A minibinder for a VapC family toxin

The binder covers a mostly helical surface of a type II toxin-antitoxin VapC family toxin from a Candidatus Pacearchaeota archaeon, where aromatic side chains lie among small and polar ones. The starting design has 63 residues and meets this surface with its first helix. All structures and binding effects described here are computed, not measured.

Target: MEKVVRKICLDTDVLINMARDDSRTKEAIEAFDADFYTTTVNVFELWQGHRNGEETMELLEPLIKVGFDEKSAFTAGDIQRNLFNKGDVLDFRDLFIGAVCIRHDLELLTFNLKHFGRLKRFGLKLVRT

Starting binder: MTKKEKILYFLNLAIGEQYDAAADYILAEYKGKDDEELKKVALEKIEESEELIEKLTKLAKAI

Structure prediction before any mutation:
Amino acid sequence: MEKVVRKICLDTDVLINMARDDSRTKEAIEAFDADFYTTTVNVFELWQGHRNGEETMELLEPLIKVGFDEKSAFTAGDIQRNLFNKGDVLDFRDLFIGAVCIRHDLELLTFNLKHFGRLKRFGLKLVRT
Amino acid sequence: MTKKEKILYFLNLAIGEQYDAAADYILAEYKGKDDEELKKVALEKIEESEELIEKLTKLAKAI
């Protein structure tokens, strides 16, 4: 049994859901015994789509923000090369979020399981709901 | 690394840096902190990376 606190990265769709509609979703997420993260890709994406800057910042404030470092770029490049050789296409936002999570050993919580499921073979851990 | 692999590595790094700089700017502006140095550095990084991304994208498509 591991004693390590889980590291959970929240995707943009989860963050939007927490903000808009569902105190029960926010309470359920906060009940995890985990440190919560998001990536700089997610920060930009949430900002791009926001309608209320103050509310958006309140949502982001408690999260640990993770940037895209050189090792994330290597991880992204390896995934890109593998998918391209198989004729597969992944949006670069999904690629970069996945690469950052793999690089930093973060579990990703997302409603977009279809897209991110393809990254599990590269080491991406998805939160089971 | 092959030439294409090097171009893609630097392209991904440049795009990632642009996301990081944009996030830094957004967070600095909306926390009510008037950190003009942080915003200035972030904007410079965004401008530098945008030109590099355009050039690397053209090179990657040509190969």

Each step mutates the reference, meaning the best design so far. Mutations always refer to the binder.

1. Problem: Binder I15 rests against target F92 and F96. What does I15M do? Solution: It is predicted to be neutral, and the reference stays. Methionine reaches the same two rings, so a flexible hydrophobic chain appears to serve about as well as a branched one.

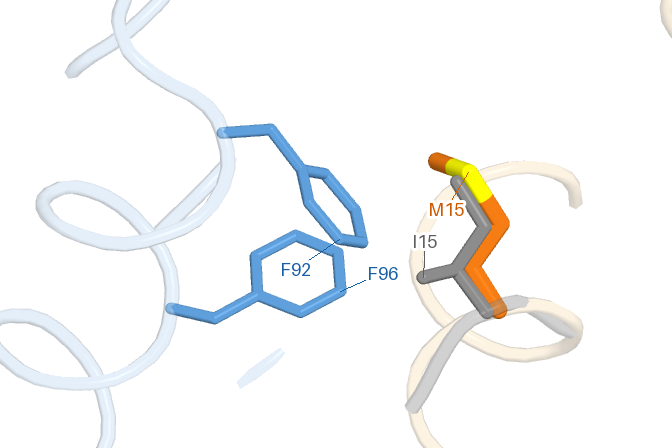
I15M beside target F92 and F96, with the old side chain gray, the new one orange and target residues blue. Each close-up shows one of several predicted models, with close polar atoms joined by dashes; a bond that most other predictions lack is treated as absent in the text.

2. Problem: Binder G16 only grazes target F68 and F96. How does G16Y fare? Solution: The predicted loss is large, and the mutation is dropped. No reliable binding arrangement emerges. Glycine probably lets the helix lie close to the target, leaving no room for a ring.

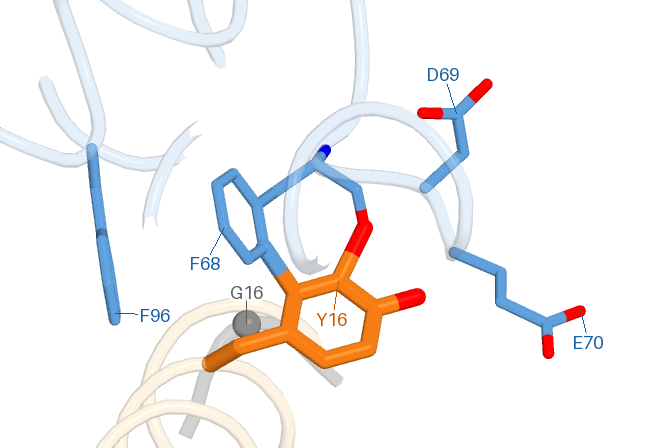
G16Y with target F68, D69, E70 and F96.

3. Problem: Binder E5 forms a salt bridge with target R81, Y19 lies against target V41, F44 and F96, and I26 meets target F44 and W47. What follows from E5D, Y19D and I26Q together? Solution: Predicted affinity falls sharply, so none is kept. The binder cannot be placed with confidence. Putting polar groups on two hydrophobic patches is a plausible cause, though shortening the acidic side chain may contribute.

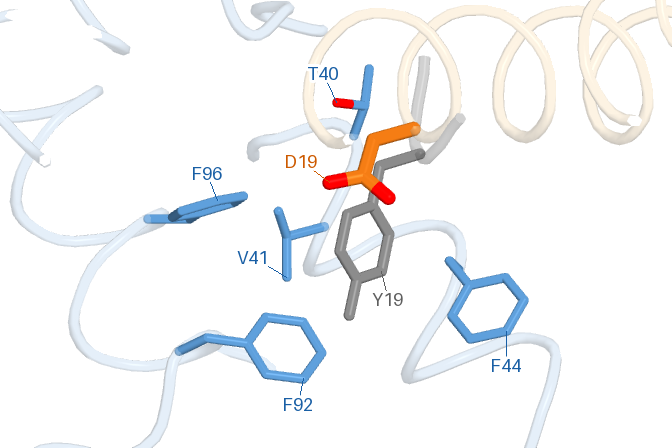
Y19D with target T40, V41, F44, F92 and F96, the variant laid onto the earlier design's pose.

4. Problem: Binder D20 touches target T40, G67 and F68, hydrogen bonding to T40 and the F68 backbone. What is the effect of D20N? Solution: It is predicted to be beneficial and enters the reference. Asparagine keeps all those contacts, and binder A22 now touches target F44. A neutral amide may be easier to bury than a carboxylate, which is costly to strip of water.

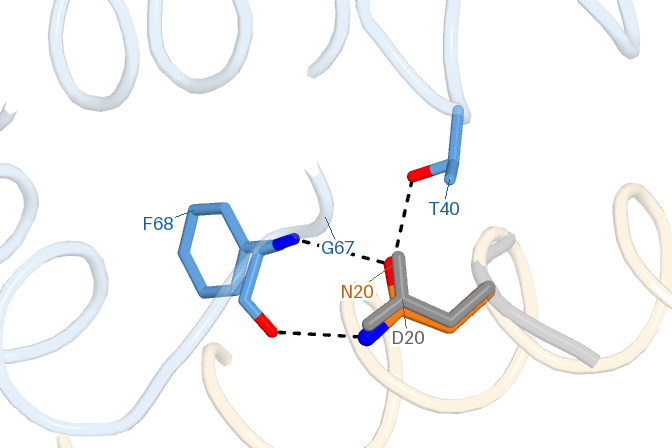
D20N with target T40, G67 and F68.

5. Problem: Binder I26 sits on target F44 and W47, while A28 and L59, the latter in the second helix, have no consistent target contact. How do I26V, A28P and L59E fare together? Solution: The variant comes out far behind in the prediction and is discarded. Its position on the target is uncertain. Proline lacks the backbone NH needed for helical hydrogen bonding and may distort the binding helix, but its effect is not isolated.

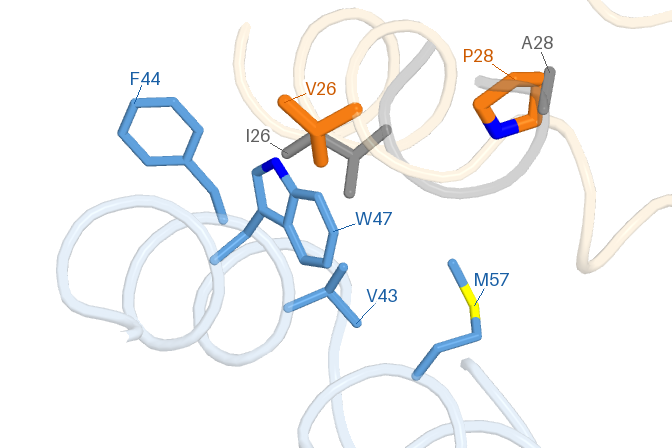
I26V and A28P with target V43, F44, W47 and M57.

6. Problem: Binder N12 hydrogen bonds to target Q80 and touches F96; L13 meets target E70 and A73; L27 meets target M57 and K65. What do N12Y, L13F and L27A do together? Solution: They are predicted to impair binding and are not retained. Y12 keeps the hydrogen bond and spreads over target A76, G77, Q80, F92, L95 and F96, while F13 keeps leucine's partners. A27 loses contact, binder N20 packs less against target T40, and binder I26 leaves target F44. These losses may outweigh the wider reach of tyrosine.

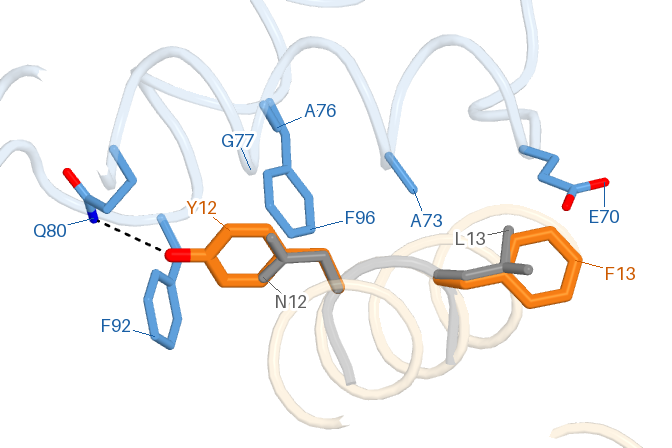
N12Y and L13F with target E70, A73, A76, G77, Q80, F92 and F96.

7. Problem: Binder L13 lies against target E70 and A73. What does L13F do alone? Solution: It is predicted to be strongly deleterious, and leucine stays. Phenylalanine touches the same residues, so the contacts do not explain the result; the rigid ring may fit less well. Since step 6 suffers less, its other two mutations together seem to compensate in part.

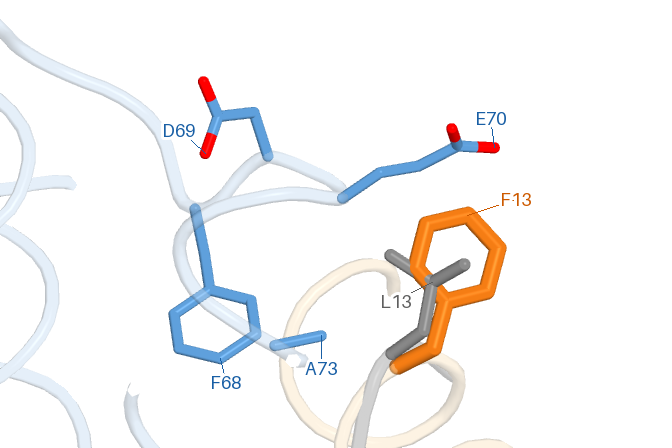
L13F with target F68, D69, E70 and A73.

8. Problem: Binder G16 has only glancing contact with target F68 and F96. What happens with G16N? Solution: Predicted affinity drops steeply, and glycine remains. No dependable complex is modelled. Asparagine is much smaller than tyrosine yet has a similar outcome, suggesting that even a modest side chain crowds this spot.

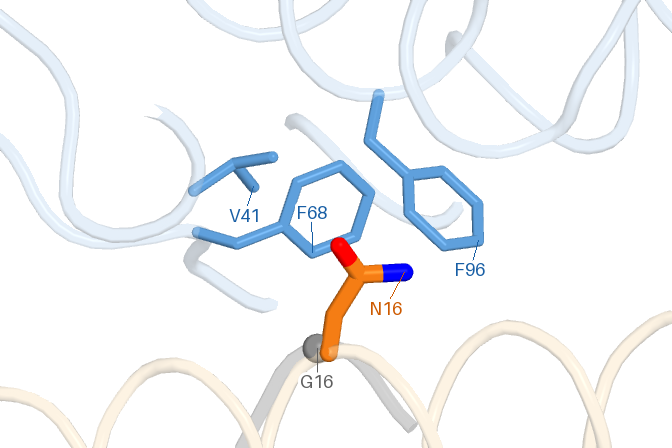
G16N with target V41, F68 and F96.

9. Problem: Binder I15 contacts the rings of target F92 and F96. How does I15D compare? Solution: It brings a large predicted loss and is set aside. The binder finds no convincing placement. Unlike methionine, aspartate offers little nonpolar surface and would put a charge against two phenylalanines, so this position probably needs hydrophobic character.

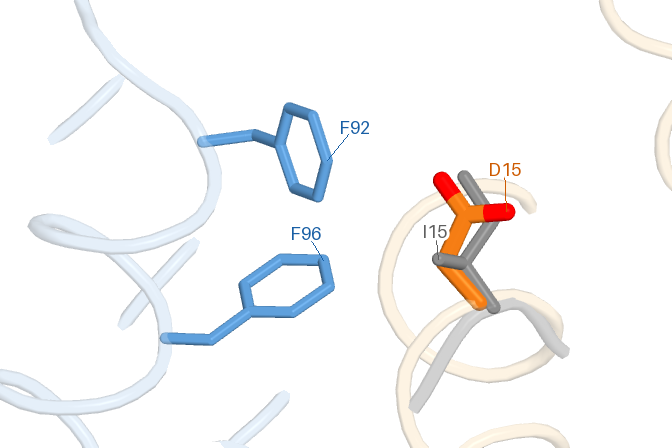
I15D with target F92 and F96.

10. Problem: Binder I26 touches both F44 and W47 of the target. What does I26V do alone? Solution: It comes out behind in the prediction, so isoleucine stays. Valine, one carbon smaller, keeps W47 but loses F44, and the distant binder E5 loses packing against target R81. The extra carbon likely helps span the two rings. The larger loss in step 5 suggests an added cost from the other mutations there.

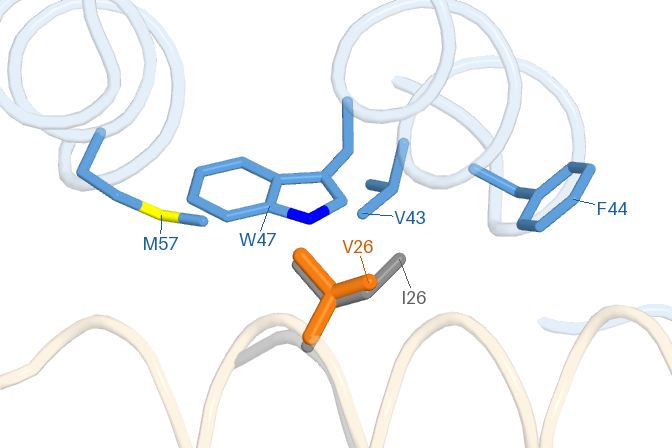
I26V with target V43, F44, W47 and M57.

11. Problem: Binder A23 nestles against target T40 and V43. What is the effect of A23N? Solution: It is predicted to impair binding severely and is rejected. N23 touches only T40. Binder N20, I26 and L27 lose packing on target T40, F44 and K65, respectively, while binder Y19 gains target T40 and binder K31 gains target M57. The larger, polar side chain seems to shift the helix.

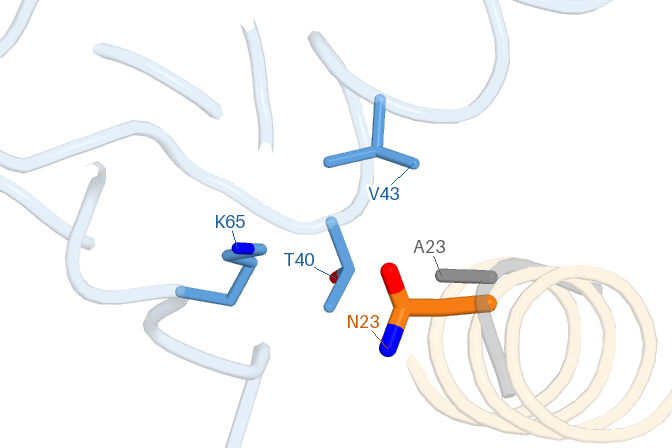
A23N with target T40, V43 and K65.

12. Problem: Binder N12 contacts target Q80 and F96, N20 hydrogen bonds to target T40 and the F68 backbone, and Y30 rests on target W47 and M57. How do N12Y, N20L and Y30R fare together? Solution: Predicted affinity falls a long way, leaving the reference unchanged. The modelled placement is unreliable. Leucine's side chain cannot make hydrogen bonds, and arginine brings charge to a hydrophobic patch; either could matter, but the effects cannot be separated.

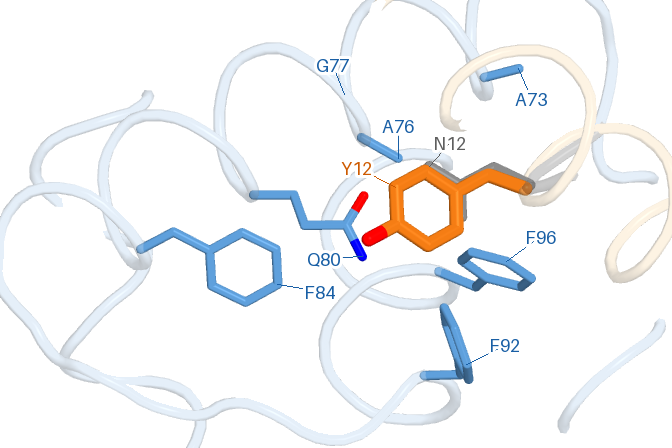
N12Y with target A73, A76, G77, Q80, F84, F92 and F96, the variant laid onto the earlier design's pose.

13. Problem: Binder I15 meets target F92 and F96, G16 skims target F68 and F96, and L27 meets target M57 and K65. What follows from I15T, G16F and L27I? Solution: The combination is predicted to be highly deleterious and is dropped. No confident arrangement is found. Given steps 2 and 8, crowding at position 16 could be enough, so little can be concluded about the other two mutations.

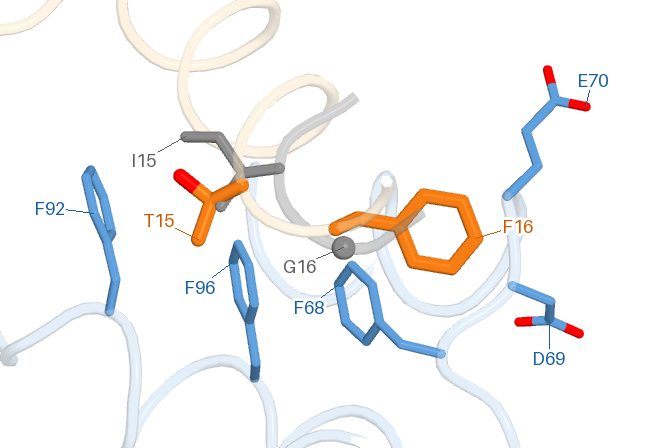
G16F and I15T with target F68, D69, E70, F92 and F96.

14. Problem: Binder L8 makes no lasting contact with the target. What does L8Q do? Solution: It gives a predicted gain and joins D20N in the reference. Glutamine reaches target Q80. A long, polar side chain probably suits this edge of the interface, where it can touch the target while staying partly in water.

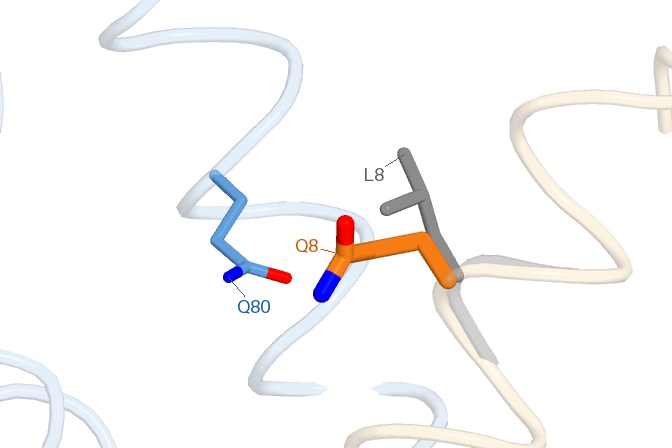
L8Q with target Q80.

15. Problem: Binder Y9 lies on target A73 and F74. How does Y9R compare? Solution: Predicted affinity falls, and the mutation is not kept. Arginine holds on to F74 but loses A73. A flat ring likely covers this nonpolar patch better than a flexible, charged chain.

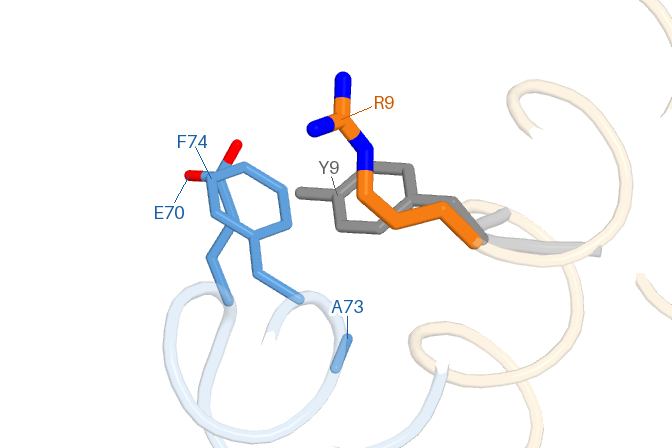
Y9R with target E70, A73 and F74.

16. Problem: Binder Q8 touches target Q80, N12 hydrogen bonds to that same residue and touches target F96, and A22 meets target F44. What do Q8T, N12Q and A22L do together? Solution: The result is a predicted loss, and the reference stands. T8 loses contact, Q12 keeps F96 without the hydrogen bond, and L22 finds no partner beyond F44. Losing both links to Q80 may be the cause, though no mutation is isolated.

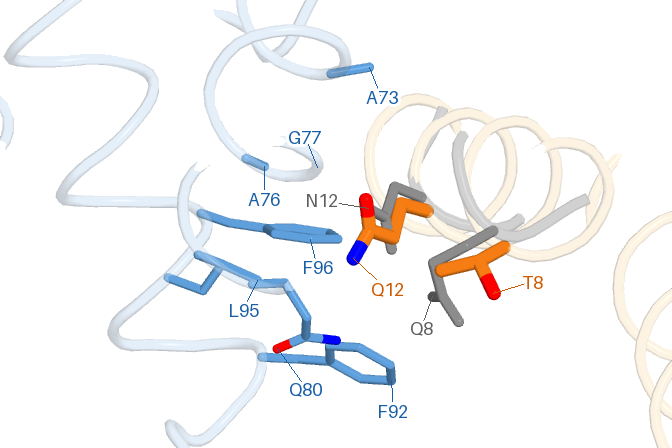
N12Q and Q8T with target A73, A76, G77, Q80, F92, L95 and F96.

17. Problem: Binder Y9 contacts target A73 and F74, N12 contacts target Q80 and F96, and L59 has no regular target partner. How do Y9F, N12Y and L59E fare together? Solution: They are predicted to improve binding, and all enter the reference. F9 adds target E70. Y12 gives up the hydrogen bond to Q80 but covers target A76, G77, Q80, F92, L95 and F96. Binder Q8 trades target Q80 for a hydrogen bond to target R81, while E59 stays off the interface. Broader aromatic packing is a plausible reason, but the credit is shared, and N12Y also appears in the predicted losses of steps 6 and 12.

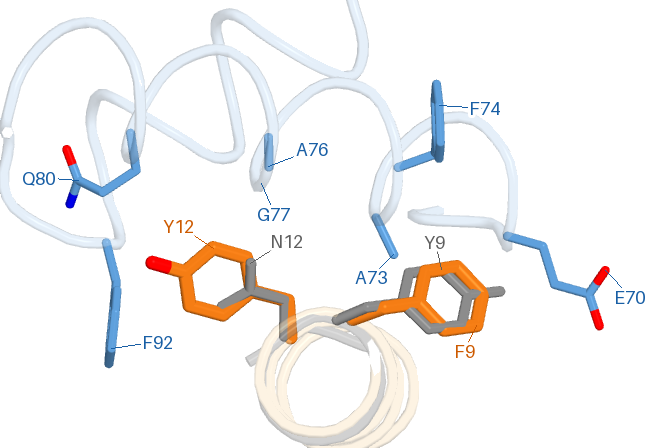
N12Y and Y9F with target E70, A73, F74, A76, G77, Q80 and F92.

The best design overall comes from step 17 and carries L8Q, Y9F, N12Y, D20N and L59E. It comes out far ahead of the start in the prediction, with a confidently modelled interface.

Final binder: MTKKEKIQFFLYLAIGEQYNAAADYILAEYKGKDDEELKKVALEKIEESEELIEKLTKEAKAI

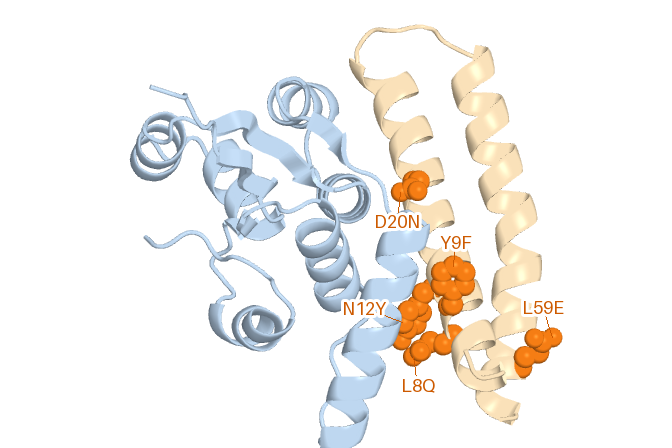
The final complex, with the target pale blue, the binder pale orange and side chains that differ from the start as orange spheres.

The predictions favor a closely seated helix that covers the target's aromatic residues. On the binder, that means a ring at position 9 for target A73 and F74, leucine at 13, isoleucine or methionine at 15 for target F92 and F96, and isoleucine at 26 to span target F44 and W47. Tyrosine at 12 offers wide coverage, although it is only tested in combination. Binder Y19, on target V41, F44 and F96, and Y30, on target W47, G53 and M57, also carry the modelled interface but are never changed alone.

Polar groups are favored where they have partners: asparagine at 20 for target T40 and the F68 backbone, and glutamine at 8 near target Q80 and R81, alongside the retained salt bridge from binder E5. The predictions favor keeping G16 and A23 small, and argue against charge at 9 or 15, phenylalanine at 13, a shorter chain at 26 and, less certainly, proline within the binding helix.